# Minibinder edits against MraZ

The target is the transcriptional regulator MraZ from Chloroflexota.

Target sequence: MFFGQYEHNIDAKGRLTIPVSFREQAPDGIYLTEGFDSNLIAYPKQHFEQIANNISELSITDPETRALRRLIFSNAAMLTYDTAGRILIPAFLRATGQINDTCMIIGVGDSFEIWSADLWSLEAKSHNDPQKNSNRWAAINISARGN

Starting minibinder: SFREAAEELVEELIRRAEDPSVPEEEKEKLRRVAEEAGEYFFPEEYRAAERRIERGESFSDDPEVELLRRLLEVLNQ

Predicted structure:
């Protein structure tokens, strides 16, 4: 389980320190992939490899299966920690996540997220994924009943 | 956007899994693709829609929630 918020700077080469508690939960490395919020999502290596194995059993003759593979795998990178506990984020993922200096590393349960600090600040101030999801379901059910 | 592409993919998987002209062997494979896509892209929404269906609650016009409801219906086939 991944918990909490951590602030670290990415260096000029694209290296970002991962908190020791997160590295202990994903000791063999991570897969880093595109998120929905101009952020990045990191999965423990074995978690993502199970996803990949499940998908590998699907028929590639279907265009939707090929599209799924592209959406998941073409935007992913397998990363391991160096001796200082850092990952090297590939340039294409730094572009996707708009990452260029200060990052927020956010535990979200079975995975963690990497955000530019500027985008995280905007997300926390205006609304956030838990608030958005809670309001969406709550408004649908509660508005139908009482409002 | 990446979200829109993911939603469109899940929608197309559902449509094909519902299509009576698609052979049942292919529908089973499509259901597995749709389940993997839905759980990967929309894990929280998937669980919330599952709970609402279990409680018999209706959904409003929110397209994302309706999409996951349709997904769960297809997976029960």
């Amino acid at each position: 389980m991944f918990f909490g918020q951590y602030e670290h700077n990415i260096d000029a080469k694209g290296r970002l320190t991962i908190p020791v508690s997160f590295r202990e939960q994903a000791p063999d490395g991570i897969y880093l992939t595109e998120g929905f919020d101009s952020n990045l999502i990191a999965y423990p290596k074995q978690h993502f490899e199970q996803i990949a194995n499940n998908i590998s059993e699907l028929s590639i003759t279907d265009p939707e299966t090929r599209a799924l593979r592209r959406l998941i795998f073409s935007n992913a990178a397998m990363l391991t920690y160096d001796t200082a506990g850092r990952i090297l984020i590939p340039a294409f993922l730094r572009a996707t996540g708009q990452i260029n200096d200060t990052c927020m590393i956010i535990g979200v349960g079975d995975s963690f997220e990497i955000w530019s600090a500027d985008l995280w600040s905007l997300e926390a101030k205006s609304h956030n994924d838990p608030q958005k999801n809670s309001n969406r379901w709550a408004a649908i059910n509660i508005s139908a009943r009482g409002n | 956007s990446f979200r829109e592409a993911a939603e469109e993919l899940v929608e197309e998987l559902i449509r094909r899994a519902e299509d009576p002209s698609v052979p049942e062997e292919e529908k089973e494979k499509l259901r597995r693709v749709a389940e993997e896509a839905g759980e990967y892209f929309f894990p929280e929404e998937y669980r919330a829609a599952e709970r609402r269906i279990e409680r018999g609650e209706s959904f409003s016009d929110d397209p994302e929630v309706e999409l996951l409801r349709r997904l769960l219906e297809v997976l029960n086939q």

All structures and binding outcomes here are computed predictions rather than measurements.

## F41D

For the F41D mutant, predicted affinity declines sharply. In the starting design, the binder's Phe41 reaches from helix 2 into a hydrophobic patch made of the target's Phe36, Leu68, Leu71 and Ile72. With aspartate there, no reliable complex is predicted. Losing the ring and putting a charge against a nonpolar surface are both likely to be costly.

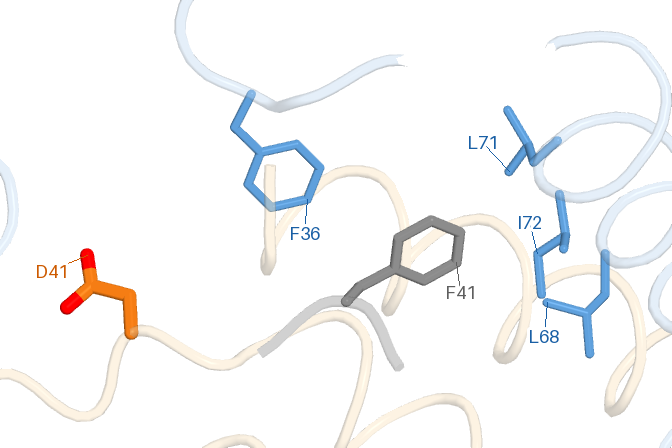
F41D laid onto the earlier design's pose, with the old side chain in gray, the new one in orange and the target's Phe36, Leu68, Leu71 and Ile72 in blue. These views use one predicted model apiece and draw its polar contacts as dashes; some don't hold up in repeat predictions, and the text doesn't count them.

## R3L, E36D, Y40Q and R52A

Modelled binding by this mutant trails far behind that of the incumbent, still the starting design, and its placement is uncertain. In the incumbent, Arg3 rests on the target's Phe36, Glu36 hydrogen-bonds to the target's Asn54, and Arg52 only grazes the surface. The binder's Tyr40 sits among the target's Tyr43, Phe48, Ile51 and Ile72. Replacing that ring with a polar glutamine is a plausible cause, but the four edits cannot be separated.

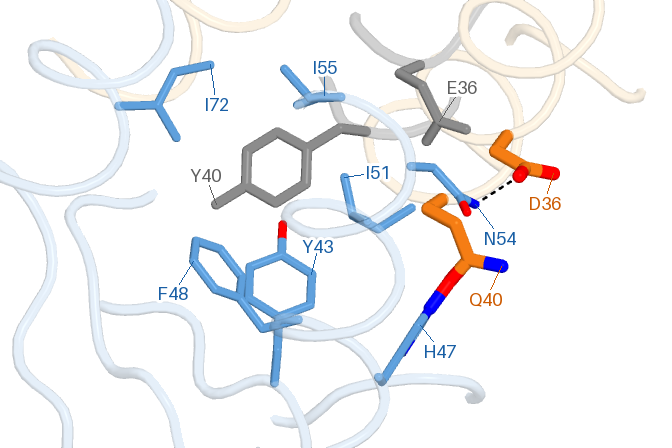
Y40Q and E36D, shown with target residues including Tyr43, Phe48, Ile51, Asn54 and Ile72.

## K29R

The K29R mutant's affinity is estimated to be higher than the incumbent's. Lys29, on binder helix 2, only brushes the target's Leu58, whereas arginine forms a salt bridge with Asp62 in a target loop. Its longer reach and broad charged tip probably suit that carboxylate. The binder's Arg16 gives up its own bridge to the same aspartate, while Leu30 replaces Glu12 in packing against the target's Glu64. K29R is carried forward.

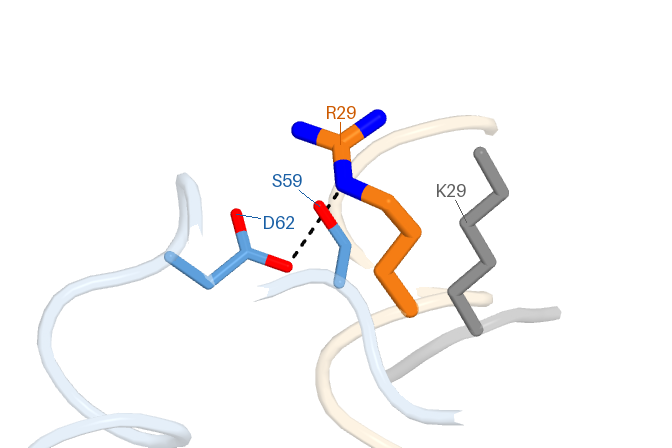
K29R beside the target's Ser59 and Asp62.

## E26R

E26R brings a gain in predicted binding. The incumbent's Glu26, also on helix 2, has no lasting contact with the target, but arginine forms salt bridges with the target's Asp62 and Glu64. Reversing the charge appears to turn a poorly matched residue into a partner for this acidic patch. The binder's Val33 also gains contact with the target's Leu68, while Arg16 packs less against the target's Glu64. The incumbent now carries E26R and K29R.

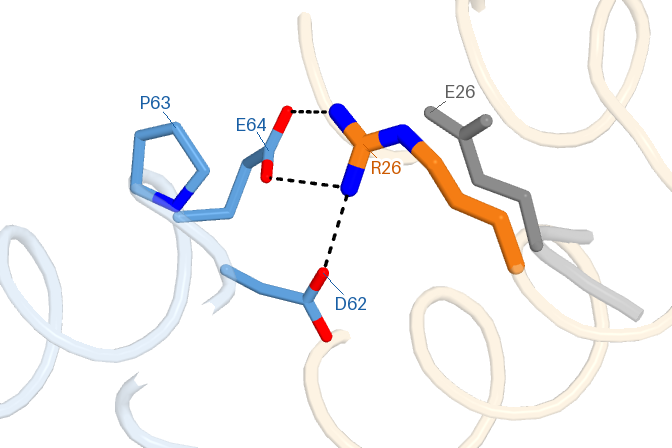
E26R beside the target's Asp62, Pro63 and Glu64.

## Y40N, A48L, E57D and F59Q

Relative to the incumbent, these edits are predicted to make a much poorer binder. The binder's Asn40 keeps contact with the target's Ile51 and hydrogen-bonds to its Asn54, but loses the tyrosine's packing on Tyr43, Phe48 and Ile72, and the pose moves. Binder positions 48, 57 and 59 make little or no contact before or after. Suspicion therefore falls on Y40N, though it is not tested alone.

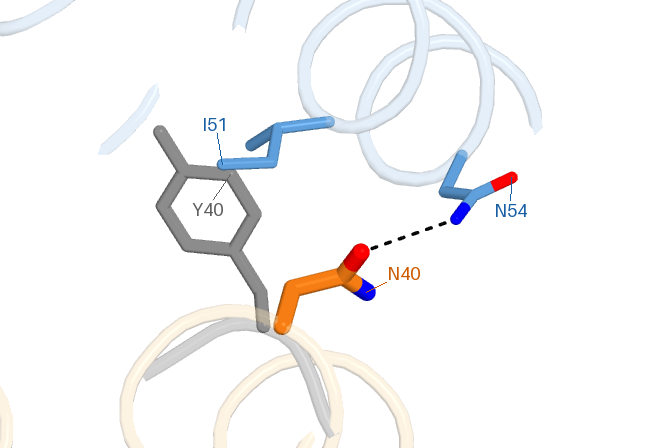
Y40N with the target's Ile51 and Asn54, the old binder laid onto the new pose.

## R3E

Where R3E is made, predicted affinity falls steeply, and the binder has no dependable pose. The incumbent's Arg3 lies near the start of helix 1, against the target's Phe36. It forms no salt bridge with the target, and that packing contact does not by itself explain so large an effect.

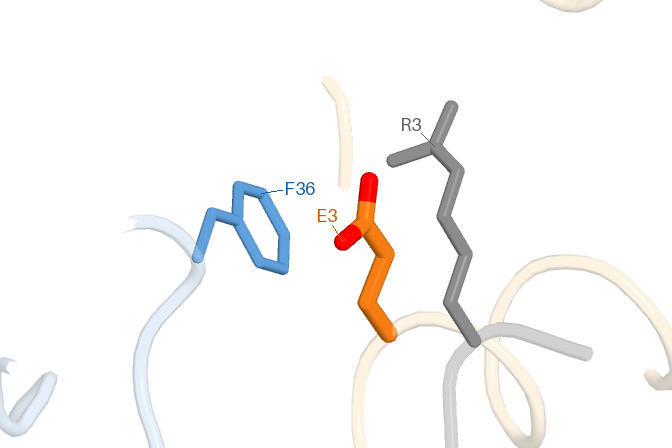
R3E next to the target's Phe36.

## E36K

For the E36K mutant, computed affinity holds steady. The incumbent's Glu36, on helix 2, now leans on the target's Leu58, and lysine does the same, although some packing by the binder's Leu9, Tyr40 and Arg52 is lost. That opposite charges fare alike suggests the contact comes from the side chain's hydrocarbon stem. The edit is not kept.

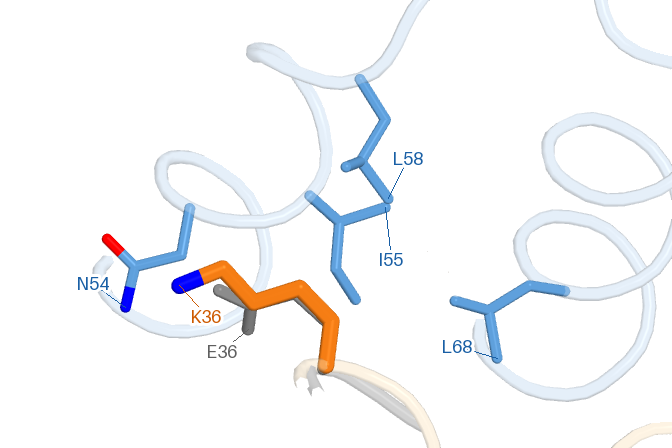
E36K with the target's Asn54, Ile55, Leu58 and Leu68.

## F41Y

Predicted binding by the F41Y mutant falls far short of the incumbent's, with no trustworthy placement on the target. The binder's Phe41 packs against the target's Phe36, Leu68 and Leu71, and tyrosine adds only a hydroxyl. Taken with F41D, this suggests a snug nonpolar site with no room or partner for a polar group.

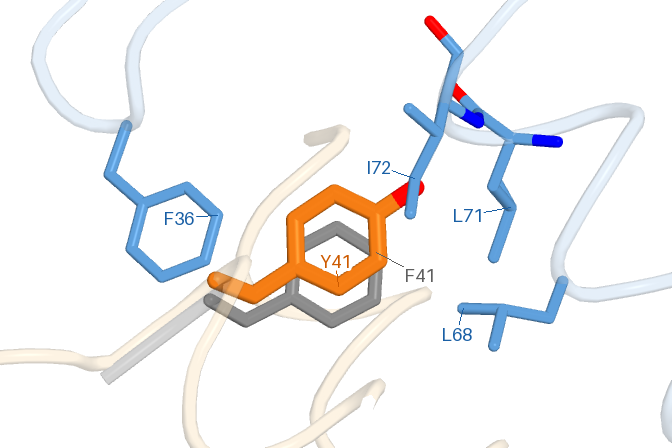
F41Y laid onto the earlier pose, among the target's Phe36, Leu68, Leu71 and Ile72.

## F42L

The F42L mutant's affinity is estimated to be far below the incumbent's. The binder's Phe42, in the loop after helix 2, packs against the target's Phe36, and leucine there yields no convincing complex. Hydrophobicity alone seems insufficient: the flat ring may be needed to meet the target's ring or to hold the binder's loop in shape.

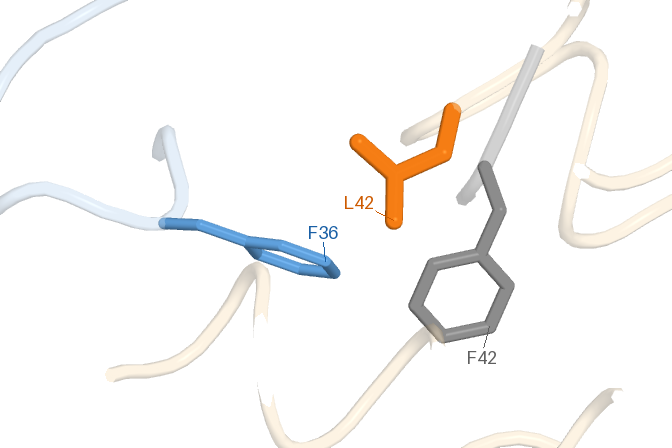
F42L laid onto the earlier pose, next to the target's Phe36.

## A37L

A37L causes a large loss in modelled binding and leaves the pose unresolved. The binder's Ala37, on helix 2, touches the target's Leu68 with just a methyl group. The surfaces probably approach so closely here that a leucine pushes them apart, even though its chemistry matches the surroundings.

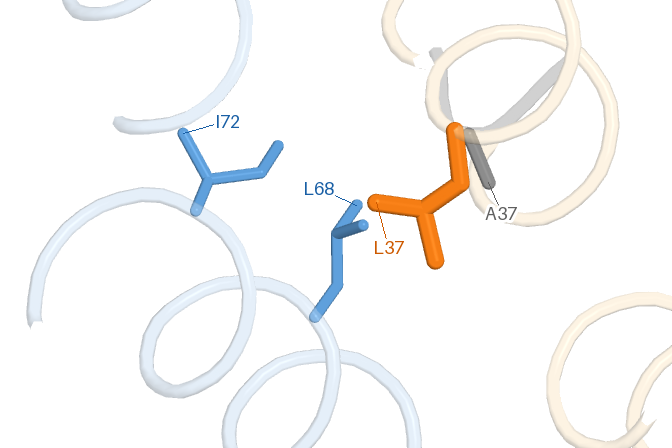
A37L laid onto the earlier pose, near the target's Leu68 and Ile72.

## R29F

Compared with the incumbent, R29F is expected to bind much more weakly. The new ring lies against the target's Ser59 and Asp62 but cannot replace the arginine's salt bridge to Asp62. The binder's Leu9, Tyr40 and Arg52 lose some packing, while Phe41 gains the target's Ile72. A bulky nonpolar group seems a poor match for this polar loop.

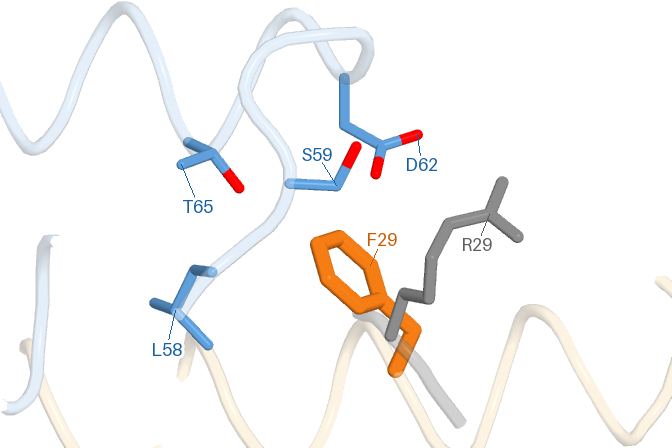
R29F with the target's Leu58, Ser59, Asp62 and Thr65.

## Y40I

With Y40I, predicted affinity drops. The binder's Ile40 still meets the target's Ile51 and Ile72 and adds Ile55, but no longer reaches Tyr43 or Phe48. The binder shifts, and its Val33 and Ala37 come away from the target's Leu68. This single edit suggests that the pocket is better filled by a ring long enough to reach its aromatic residues.

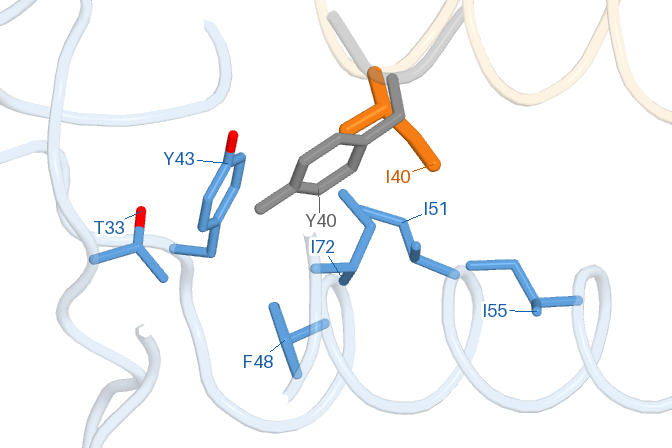
Y40I with target residues including Tyr43, Phe48, Ile51, Ile55 and Ile72.

## R29E, L30A, Y40H and D62L

For this mutant, computed affinity declines greatly. The binder's Glu29 puts a like charge beside the target's Asp62, and Ala30 loses the leucine's contact with the target's Glu64. The binder's His40 retains the tyrosine's packing and adds a backbone hydrogen bond with the target's Tyr43, while binder position 62 stays out of contact. The pose shifts, and the binder's Arg26 loses its bridge to the target's Glu64. Disruption at the acidic patch is a likely cause, though no edit is isolated.

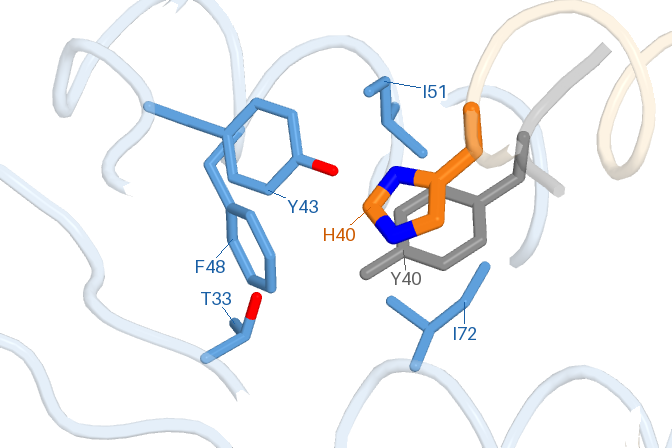
Y40H with the target's Thr33, Tyr43, Phe48, Ile51 and Ile72.

## R16I, R29F, L30Q and S60N

Modelled binding by this mutant lags far behind the incumbent's, and no credible pose emerges. The edits remove the salt bridges from the binder's Arg16 and Arg29 to the target's Glu64 and Asp62, respectively, and replace Leu30, which packs on that glutamate. The binder's Ser60 has no steady contact to lose. R29F is already very damaging alone, so the share of the other edits is unknown.

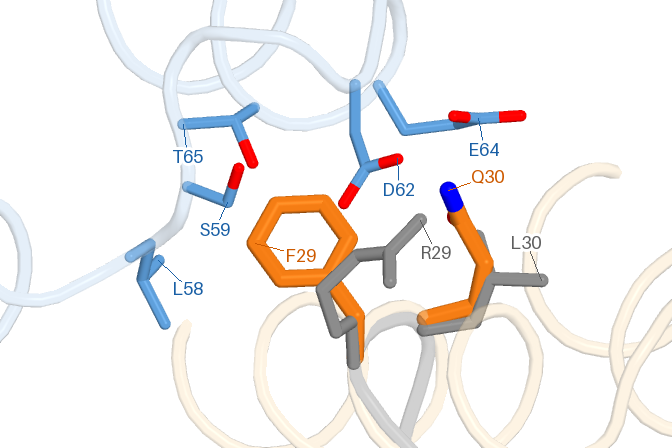
R29F and L30Q laid onto the earlier pose, with target residues including Ser59, Asp62 and Glu64.

## R29D

The R29D mutant's affinity is estimated to be lower than the incumbent's. The binder's salt bridge to the target's Asp62 gives way to a pair of nearby negative charges, and the pose moves. This supports a preference for positive charge at binder position 29. The penalty is smaller than for R29F, so side-chain size or shape probably matters too.

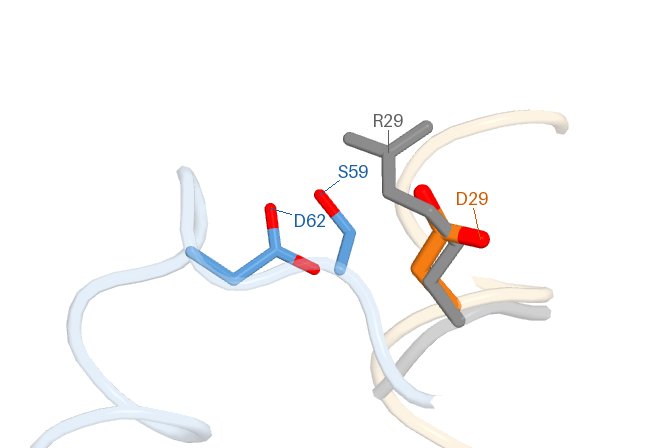
R29D beside the target's Ser59 and Asp62.

## F42R

F42R brings a heavy loss in predicted binding, with no well-defined complex. It replaces the binder ring that rests on the target's Phe36 with a flexible, charged side chain. Arginine can stack on aromatic rings, but here, like leucine, it appears unable to stand in for phenylalanine.

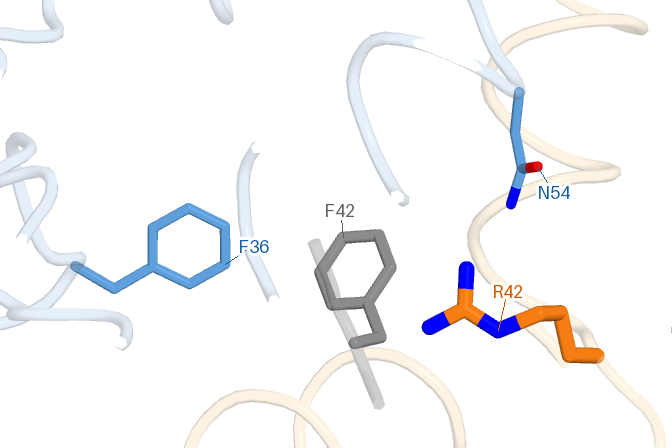
F42R laid onto the earlier pose, near the target's Phe36 and Asn54.

## A6F

Relative to the incumbent, A6F is predicted to make a far weaker binder. Ala6, on binder helix 1, touches the target's Phe36, and the new ring contacts both Phe36 and Leu71. However, the pose changes and the binder's Leu9 loses its own contact with Leu71. Despite some new packing by helix 2, the added bulk seems to displace an existing close fit.

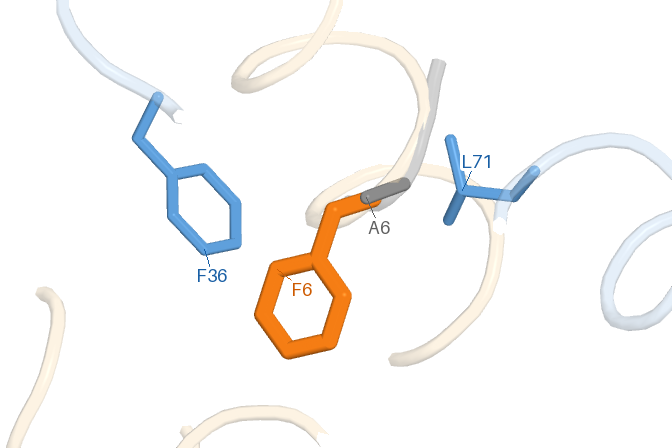
A6F with the target's Phe36 and Leu71.

## E7R, R29K, E36M and E50R

Where these edits are made, modelled affinity falls. The binder's Met36 extends its packing from the target's Leu58 to Asn54 and Ile55, but Lys29 only grazes the target's Asp62. Binder positions 7 and 50 stay out of contact. The pose shifts, and the binder's Leu9 and Ala37 lose some packing. The earlier K29R result points to the missing salt bridge as a cause, while the effect of methionine alone is unknown.

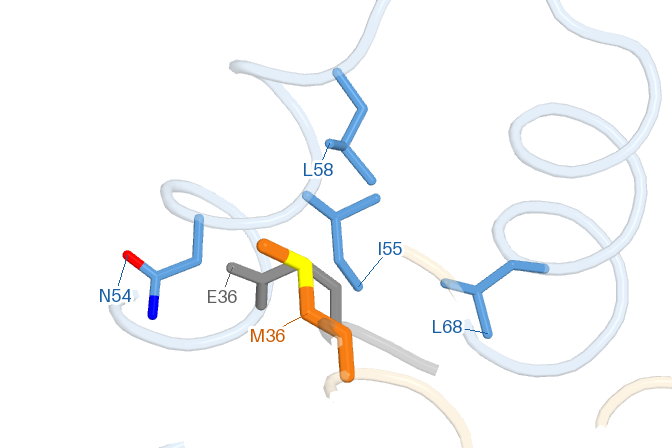
E36M with the target's Asn54, Ile55, Leu58 and Leu68.

## R3E, E36I, Y40F and E64L

For this mutant, predicted affinity improves, and it becomes the incumbent. The binder's Ile36 packs on the target's Asn54, Ile55, Leu58 and Leu68, where glutamate reached only Leu58. The binder's Phe40 keeps the tyrosine's contacts with the target's Tyr43, Phe48, Ile51 and Ile72 without bringing a hydroxyl into the pocket. As the pose adjusts, the binder's Phe41 gains the target's Ile72, and Ala37 leaves the target's Leu68.

The binder's Glu3 still lies on the target's Phe36, and binder position 64 makes no steady contact. Better nonpolar packing by helix 2 is a plausible source of the gain, but no single edit can be credited. The contacts do not explain why R3E is tolerated here when it is so costly alone.

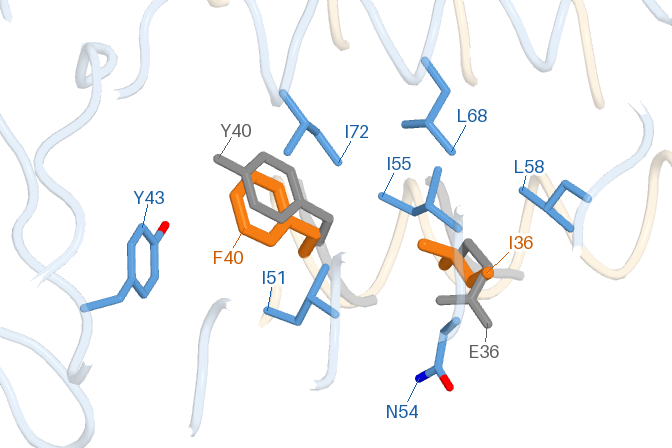
Y40F and E36I with the target's Tyr43, Ile51, Asn54, Ile55, Leu58, Leu68 and Ile72.

## The final design

The best design overall carries R3E, E26R, K29R, E36I, Y40F and E64L. Its interface is modelled with confidence, and it is predicted to bind far better than the starting design.

Final sequence: SFEEAAEELVEELIRRAEDPSVPEERKERLRRVAEIAGEFFFPEEYRAAERRIERGESFSDDPLVELLRRLLEVLNQ

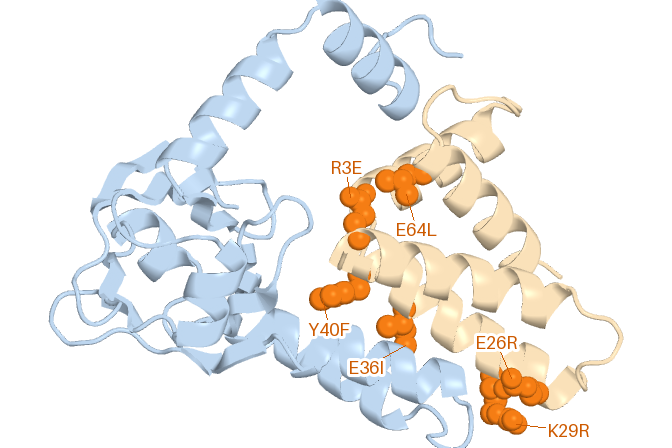
The whole final complex, with the target in pale blue, the binder in pale orange and the side chains that differ from the start as orange spheres.

## What MraZ wants from a binder

The predictions favor a closely fitted aromatic core. Binder positions 41 and 42 need phenylalanine against the target's Phe36, with position 41 also covering Leu68, Leu71 and Ile72. Binder position 40 does best with tyrosine or phenylalanine reaching the target's Tyr43 and Phe48. Binder residues Phe2, Leu9 and Val33 extend this nonpolar surface, though none is varied here. Binder position 36 accepts either charge, and isoleucine packs more widely there, but its benefit is not isolated.

At the target's acidic Asp62 and Glu64, the predictions favor arginine at binder positions 26 and 29. Each gives a gain as a single edit, and lysine is a weaker substitute at 29.

They disfavor bulky replacements for the binder's Ala6 and Ala37, polar groups at 41, loss of the ring at 40 or 42, and acidic or aromatic side chains at 29. Glutamate at binder position 3 depends on the accompanying edits and is best avoided on its own.